# An antibody Fv against the cysteine site of copper-exporting P-type ATPase A

A cysteine in a loop, just before the start of a helix, marks this site on copper-exporting P-type ATPase A from Gammaproteobacteria. With a second cysteine nearby, it forms the Cys-x-x-Cys motif typical of copper-binding domains.

The target sequence: MATIQLALLGLTCGGCVKKVKEALEQVNGVETVLVELDSAEINGTASTEDLIEAIETAGFEAQIK

The starting antibody Fv: VH: EVHLVESGGALVKPGGSLKLSCAASGFDFSRFPSSWVRQTPDKRLEWVATIFGNDAWIYYPDSVKGQFTISRDNAKNTLYLQMSSLKSEDTAMYYCSIAISPGEKYWGQGTSVTVSS VL: DVLMTQTPLSLPVSLGDQASISCKSSQSLLDEYGNEFLEWYLQKPGQSPKLLVYKVSERASGVPDRFSGSGSGTDFTLKISRVEAEDLGTYYCFQGGDDSFAFGGGTKLEIK

Modelled complex:
Amino acid sequence: MATIQLALLGLTCGGCVKKVKEALEQVNGVETVLVELDSAEINGTASTEDLIEAIETAGFEAQIK
Amino acid sequence: EVHLVESGGALVKPGGSLKLSCAASGFDFSRFPSSWVRQTPDKRLEWVATIFGNDAWIYYPDSVKGQFTISRDNAKNTLYLQMSSLKSEDTAMYYCSIAISPGEKYWGQGTSVTVSS
Amino acid sequence: DVLMTQTPLSLPVSLGDQASISCKSSQSLLDEYGNEFLEWYLQKPGQSPKLLVYKVSERASGVPDRFSGSGSGTDFTLKISRVEAEDLGTYYCFQGGDDSFAFGGGTKLEIK
Repeated sequence: MATIQLALLGLTCGGCVKKVKEALEQVNGVETVLVELDSAEINGTASTEDLIEAIETAGFEAQIK
Repeated sequence: EVHLVESGGALVKPGGSLKLSCAASGFDFSRFPSSWVRQTPDKRLEWVATIFGNDAWIYYPDSVKGQFTISRDNAKNTLYLQMSSLKSEDTAMYYCSIAISPGEKYWGQGTSVTVSS
Repeated sequence: DVLMTQTPLSLPVSLGDQASISCKSSQSLLDEYGNEFLEWYLQKPGQSPKLLVYKVSERASGVPDRFSGSGSGTDFTLKISRVEAEDLGTYYCFQGGDDSFAFGGGTKLEIK
């Protein structure tokens, strides 16, 4: 169980926030997600690598904070 | 500097088709929401298409769904709008726009489409 | 779909006046994280629209501090504290929230 903080790039609207949230929620081990235009906070057991991959597959960019 | 140039606007007859282009320079289109917005002669603005997320997410309002197709060619840094079955209500100035960040959004100068007999 | 209603449609002013433009949405623009993606644009005659304000109250780069946005939920306001000639044109509010975007009908700021 961990809290992971990611910096987000390429989000400019509410639709972008919604898509990142949806992508993160599909990752195994994610319990809660908070997504803003420049950051995300994820709680659960999912690895940072899986979270970043999900965001990048959705077409955005993420980095560890 | 981001610079957007629309082209392909024309006078077309009802039922016709037209493909608009928007060439971008000074920035890479990929990963940023890109849109077509039209301004009708009464000066109303209407969003007509958006593409984002490595082209995985495409949205249209109901008014043009099935009639317009947005696409982009990231290698050419060019956004497209394919329009079919054109009607007189599609007469407008068509702008492309790109959202780089929440506070950094750019529009081209527009290309004029007139649908008339 | 969210409808955006602007008032007034035309706003005649003298240079130096305060101006206030209202934008109302048909439903709350507040998302589950407390975000509101409400924007204001100015279109000067012969030009494309340019972003003035985003996220309700944040001024875009290069926008003078005489422009201020406020509001929440369904009611939003753009104020200009001292109108200058370069501020004349048509103002549009815009909601860029979920997967459905909408503009208000516009407010023309003009010399009376």

All structures and binding effects here are model predictions, and experiments might show something different. Numbering is sequential along each chain rather than by an antibody scheme. Binder residues carry the label VH or VL, and unlabelled residues belong to the target.

At the start, VL covers Cys13, Gly14 and the helix out to Lys21, while VH meets Thr12, Lys19 and the loop around Phe60. Both chains reach Leu37. Each variant is compared with its parent, the best design so far.

## VL Y33R/F37L/G97D

In CDR-L1, VL Tyr33 lies against Val17, Lys21 and Leu34, and VL Phe37 covers Cys13, Gly14, Val17 and Leu37. In CDR-L3, VL Gly97 shares a backbone hydrogen bond with Gly14. With VL Y33R/F37L/G97D, the predicted interaction is undermined, and the parent stays. The model cannot place this variant reliably. Losing two aromatic rings is a plausible cause, but no edit can be singled out.

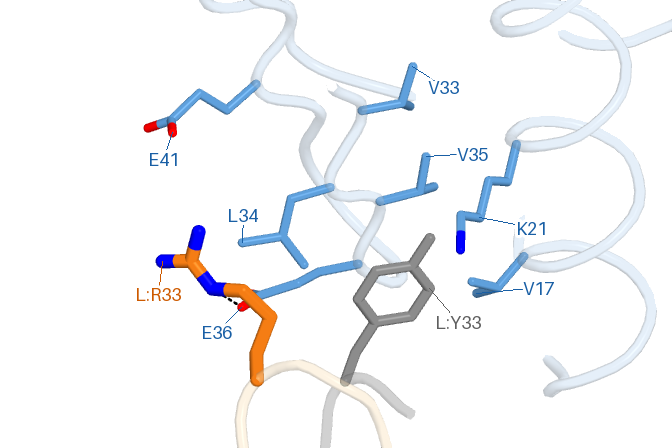
VL Y33R is shown near Val17, Lys21 and Leu34, with the old side chain gray, the new one orange and target residues blue. Only one of the repeated predictions is pictured each time, with dashes for its possible hydrogen bonds; the description keeps to bonds found in a majority of the models.

## VH F52Y/G53P and VL G96N

In CDR-H2, VH Phe52 rests on Phe60, and VH Gly53 grazes Ala58 and Gly59. The backbone of VL Gly96, in CDR-L3, bonds to that of Gly14. According to the model, VH F52Y/G53P with VL G96N likely enhances binding, and this variant becomes the parent.

VH Tyr52 now meets Cys16, VH Pro53 sits on Gly59, and VL Asn96 adds contact with Cys13 while keeping the backbone bond. VL Asp99 gains a salt bridge to Lys19, although VH Phe32 leaves Gly10. Fuller packing around the cysteines may underlie the joint gain.

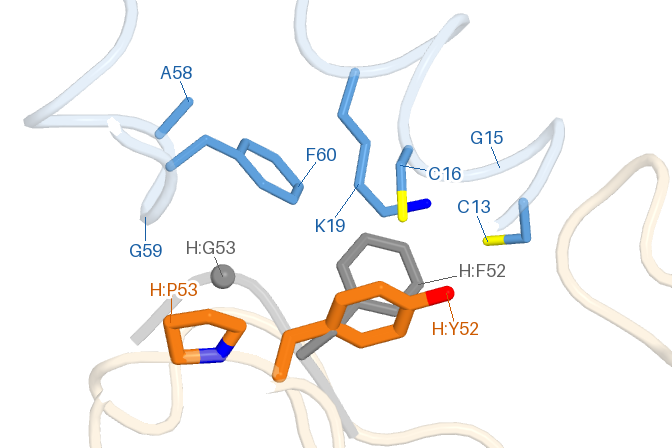
VH F52Y/G53P is shown with Cys16, Lys19, Gly59 and Phe60.

## VL N96D

VL Asn96 touches Cys13 and bonds to the Gly14 backbone. For VL N96D, the predicted outcome is essentially unchanged affinity, so the parent stays. Aspartate keeps both contacts and adds a backbone bond to Gly15. Its similar shape may matter more here than its charge.

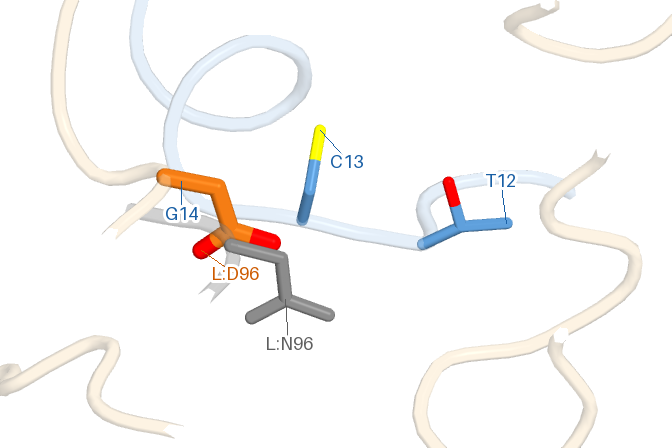
VL N96D is shown beside Thr12, Cys13 and Gly14.

## VL D31I

VL Asp31, in CDR-L1, only brushes Val17. In the model, VL D31I appears detrimental to binding and is dropped. Isoleucine makes marginal contact with Gly14, and VL Tyr33 loses its packing against Val35. The aspartate may help hold the loop in shape.

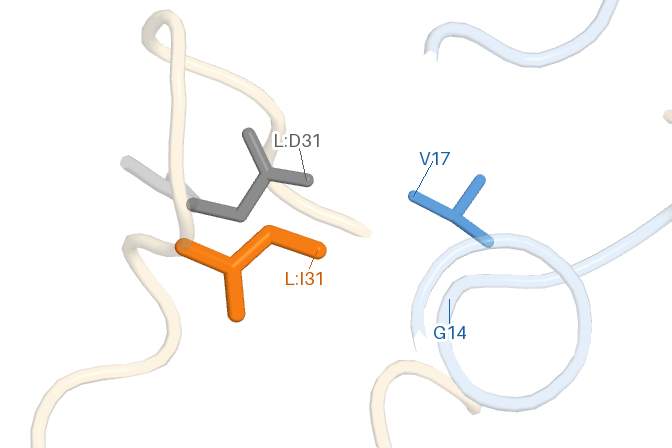
VL D31I is shown with Gly14 and Val17.

## VL K55F

VL Lys55, in CDR-L2, lies against Leu37. Owing to VL K55F, the modelled interaction is weakened, and lysine stays. Phenylalanine still meets Leu37, and VH Asn54 gains contact with Gly59, but VL Asn35 loses its hydrogen bond to the Val35 backbone and VL Phe37 leaves Val17. The rigid ring probably disturbs neighbouring CDR-L1.

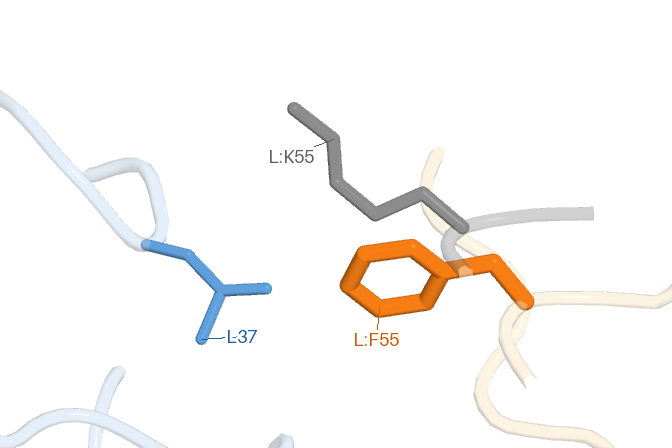
VL K55F is shown next to Leu37.

## VL F37L

The ring of VL Phe37 spans Cys13, Gly14, Val17 and Leu37. The model suggests that VL F37L alone diminishes binding, so it is discarded. Leucine reaches only Cys13 and Leu37. VL Tyr33 also loses Val35, and VH Tyr59 and VL Asp99 lose contacts with Lys19. A broad, flat ring seems to cover this patch better than a smaller, branched side chain.

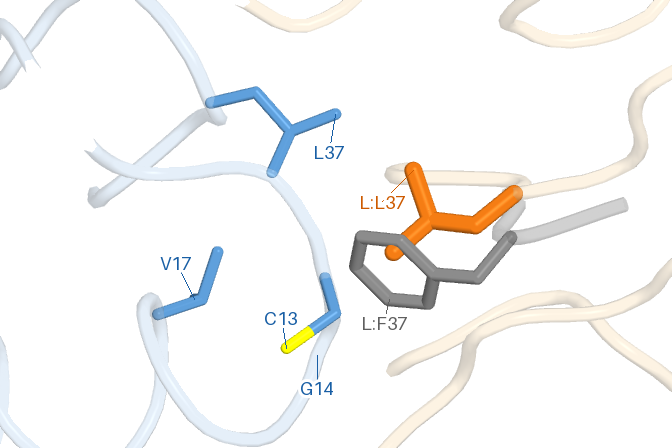
VL F37L is shown with Cys13, Gly14, Val17 and Leu37.

## VL E36K

VL Glu36, in CDR-L1, has no lasting contact with the target. For VL E36K, the prediction is a gain of affinity, and the edit is carried forward. Lysine only skims Leu37, but adjacent VL Asn35 gains a hydrogen bond to that residue's backbone. VL Glu32 loses its salt bridge to Lys21, and VL Phe37 leaves Val17. The loop may settle differently, or positive charge may suit the target's acidic Glu36 and Asp38.

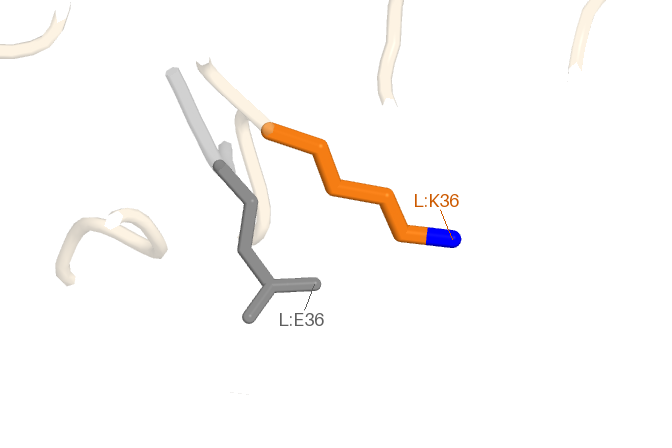
VL E36K is shown with no target residue close enough to draw.

## VL L30V

VL Leu30, also in CDR-L1, does not engage the target. VL L30V appears inconsequential for predicted binding and is not adopted. Valine likewise stays clear, while VH Trp57 loses contact with Phe60. Either aliphatic side chain seems adequate here.

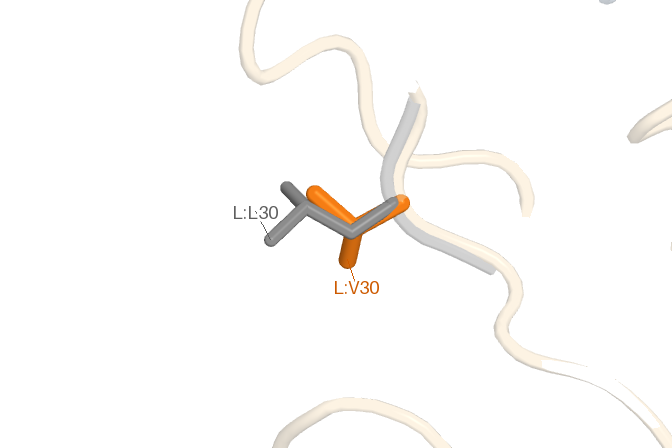
VL L30V is shown with no target residue in drawing range.

## VL N96I

In the current parent, VL Asn96 hydrogen-bonds to the backbones of Thr12 and Gly14 and rests against Cys13. With VL N96I, the computed interaction is severely undermined, and asparagine stays. Isoleucine keeps only the Cys13 contact, and VL Gly97 takes over the bond to Gly14. A bulky, β-branched, nonpolar residue probably fits poorly against exposed backbone that glycine, asparagine and aspartate can all bond to.

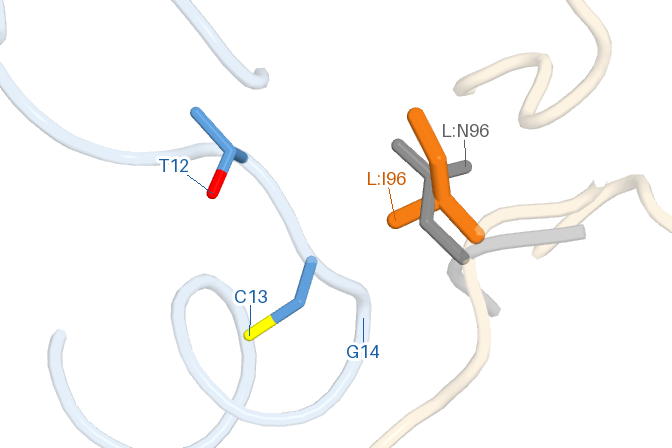
VL N96I is shown beside Thr12, Cys13 and Gly14.

## VH P53M

VH Pro53 now makes only light contact with Gly59. By the model's account, VH P53M likely enhances binding, giving a new parent. Methionine lies across Gly59 and Phe60, while VH Trp57 gives up Phe60. VH Phe32 regains Gly10, and VL Asp98 forms a backbone bond with Gly15. The longer, flexible side chain plausibly covers more of this nonpolar patch.

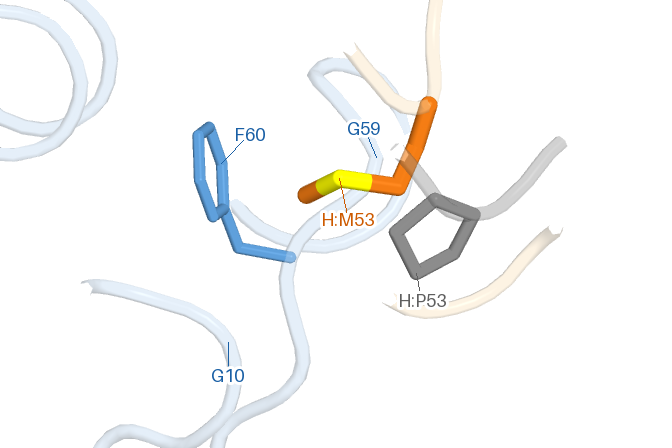
VH P53M is shown with Gly10, Gly59 and Phe60.

## VH D28P/R31K/M53P

In CDR-H1, VH Asp28 makes no stable contact, whereas VH Arg31 forms a salt bridge with Glu61. VH Met53 covers Gly59 and Phe60. For VH D28P/R31K/M53P, the predicted outcome is a loss of affinity, and the parent stands.

Lysine touches Glu61 without the bridge, and proline keeps only Gly59. VH Trp57 leaves Ala58, and the bond from VL Asp98 to Gly15 disappears. Lost charge pairing and thinner packing may both contribute.

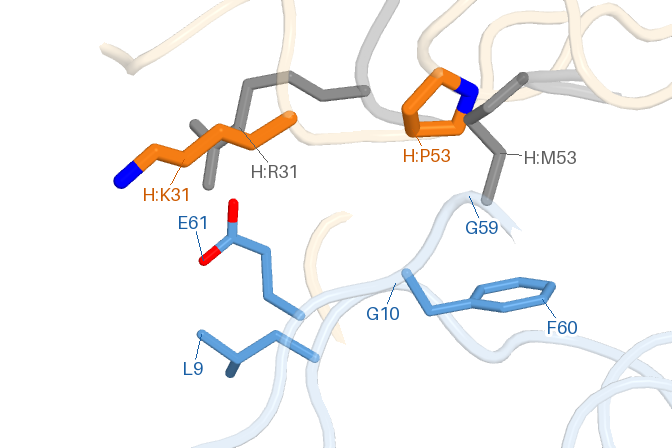
VH R31K/M53P is shown with Gly59, Phe60 and Glu61.

## VH R31K/N54G/S101T

VH Arg31 pairs with Glu61, VH Asn54 in CDR-H2 brushes Ala58, and VH Ser101 in CDR-H3 grazes Thr12. VH R31K/N54G/S101T appears detrimental to modelled binding and is set aside.

Lysine again fails to form the bridge, glycine loses touch with the target, and threonine still only grazes Thr12. VH Phe32 leaves Gly10, and VH Tyr52 and VH Tyr59 stop packing against Lys19. Arginine may reach Glu61 better than lysine, but its contribution is not isolated.

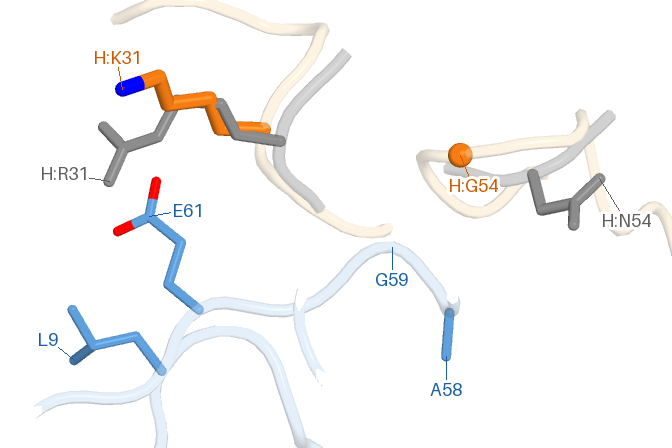
VH R31K/N54G is shown with Ala58, Gly59 and Glu61.

## VH Y59I and VL G97L/F101L

VH Tyr59, in CDR-H2, lies along Lys19 and hydrogen-bonds to it. In CDR-L3, VL Gly97 skims Gly14 and Gly15, and VL Phe101 rests on Cys13. With VH Y59I and VL G97L/F101L, the predicted strength of the interaction is about the same, and the parent stays.

VH Ile59 loses Lys19 and VL Leu101 scarcely reaches Cys13, but VL Leu97 makes a backbone bond to Gly14. VH Tyr52 trades Cys13 and Lys19 for a hydrogen bond to Thr12, and VH Pro33 meets Gly10 and Thr12 as VH Phe32 leaves Gly10. Gains and losses may cancel.

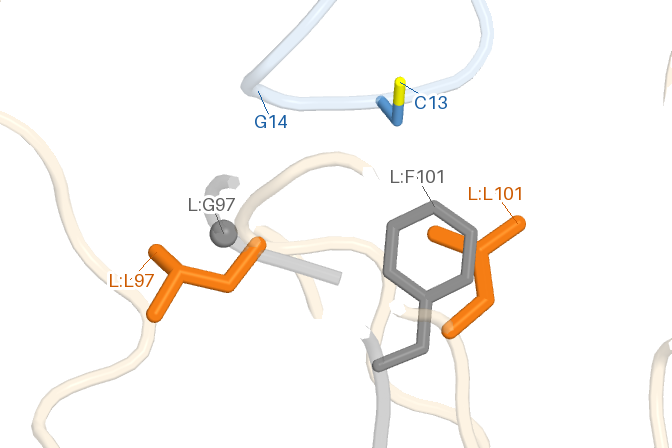
VL G97L/F101L is shown beside Cys13 and Gly14.

## VH N54G

VH Asn54 has only a glancing contact with Ala58. The model indicates that VH N54G alone likely diminishes binding, so asparagine stays. Glycine makes no lasting contact. VH Tyr52 and VH Tyr59 again lose their packing against Lys19, and VH Phe32 leaves Gly10, although VH Pro33 gains Gly10 and VH Trp57 gains Phe60. Glycine may loosen the loop that positions the tyrosines.

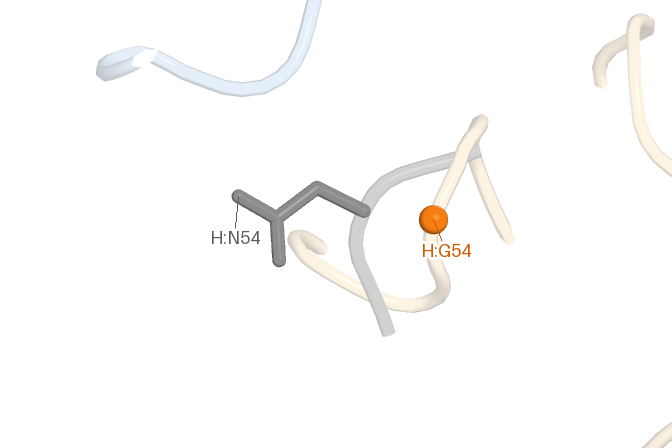
VH N54G is shown with the old binder laid onto the new pose and no target residue near enough to draw.

## VH P33L/S101T and VL G97K

All three positions make faint contacts: VH Pro33, in CDR-H1, with Gly10, Thr12 and Cys16; VH Ser101 with Thr12; and VL Gly97 with Gly14 and Gly15. For VH P33L/S101T with VL G97K, the predicted outcome is a gain of affinity, and all three edits are kept.

VH Leu33 brushes Thr12 and both cysteines, VH Thr101 grazes Thr12, and VL Lys97 bonds to Gly14, backbone to backbone. VH Tyr52 gains Phe60, while VH Phe32 loses Gly10 and VL Asp98 its bond to Gly15. These exchanges do not clearly explain the gain.

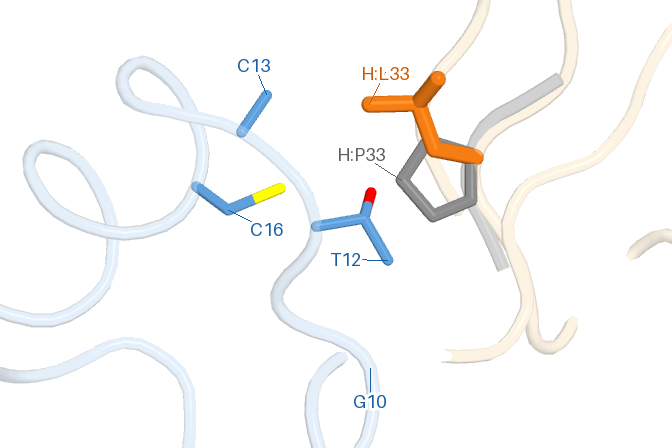
VH P33L is shown with Gly10, Thr12, Cys13 and Cys16.

## VH M53P/N54G/W57D

In CDR-H2, VH Met53 covers Gly59 and Phe60, VH Asn54 skims Thr57 and Ala58, and VH Trp57 lies against Lys19 and Ala58. VH M53P/N54G/W57D appears inconsequential for computed binding, and the parent is retained.

Proline keeps both of methionine's contacts, glycine grazes Gly59, and aspartate forms a salt bridge with Lys19. That bridge may offset the loss of Lys19 by VH Tyr59 and of Phe60 by VH Tyr52.

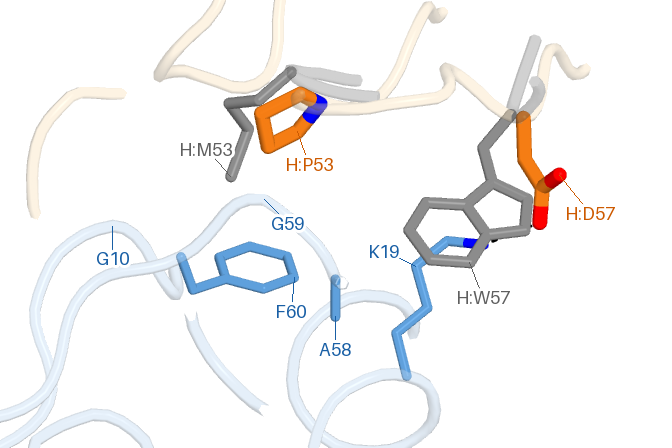
VH M53P/W57D is shown with Lys19, Ala58, Gly59 and Phe60.

## VH N54G in the current parent

Here VH Asn54 lightly touches Thr57 and Ala58. Owing to VH N54G, the predicted interaction is again undermined, and the edit is dropped. Glycine stays clear of the target, and VH Trp57 leaves Ala58. VH Tyr52 gives up Gly15 and Lys19 for a hydrogen bond to the Gly10 backbone. Asparagine probably supports the loop's aromatic residues, a role that may matter less alongside VH M53P/W57D.

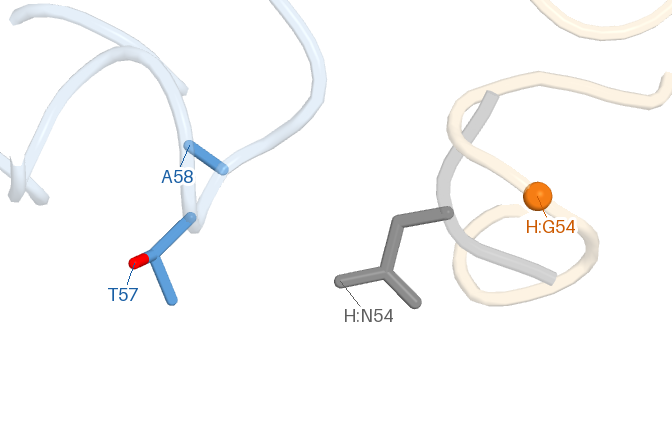
VH N54G is shown with Thr57 and Ala58.

## The resulting design

The best design carries VH P33L/F52Y/G53M/S101T and VL E36K/G96N/G97K. It is predicted to bind far better than the starting Fv, and its interface is modelled with confidence.

Its sequence: VH: EVHLVESGGALVKPGGSLKLSCAASGFDFSRFLSSWVRQTPDKRLEWVATIYMNDAWIYYPDSVKGQFTISRDNAKNTLYLQMSSLKSEDTAMYYCSIAITPGEKYWGQGTSVTVSS VL: DVLMTQTPLSLPVSLGDQASISCKSSQSLLDEYGNKFLEWYLQKPGQSPKLLVYKVSERASGVPDRFSGSGSGTDFTLKISRVEAEDLGTYYCFQNKDDSFAFGGGTKLEIK

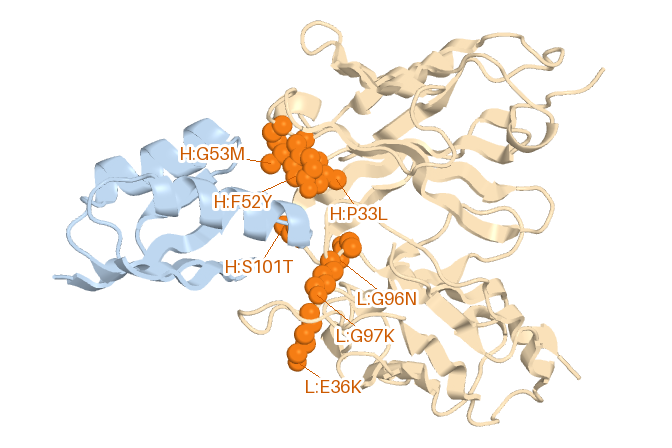
The whole final complex is shown with the target pale blue, the binder pale orange and side chains that differ from the start as orange spheres.

## What this target wants from a binder

Around Cys13, the predictions favor backbone hydrogen bonds surrounded by aromatic packing. VL position 96 suits a compact polar residue, asparagine or aspartate, and VL Lys97 adds a backbone bond to Gly14. VL Phe37 and VL Phe101 cover the cysteine, with clearer evidence for needing the ring at VL position 37.

Along Lys19 and the Phe60 loop, they favor methionine over proline at VH position 53, with VH Asn54 apparently supporting its aromatic neighbours. VH Tyr52, VH Trp57 and VH Tyr59 surround Lys19, although the latter two can be replaced in combined edits at little predicted cost. Salt bridges join VL Asp99 to Lys19 and VH Arg31 to Glu61.

From Leu34 to Leu37, the favored arrangement has the ring of VL Tyr33 for packing, VL Asn35 for hydrogen bonds to the target backbone, and lysines at VL positions 36 and 55.

The predictions argue most strongly against isoleucine at VL position 96. They also disfavor VL F37L, VL K55F, VL D31I and VH N54G on its own. The last two suggest that a residue hardly touching the target can still matter by positioning those that do.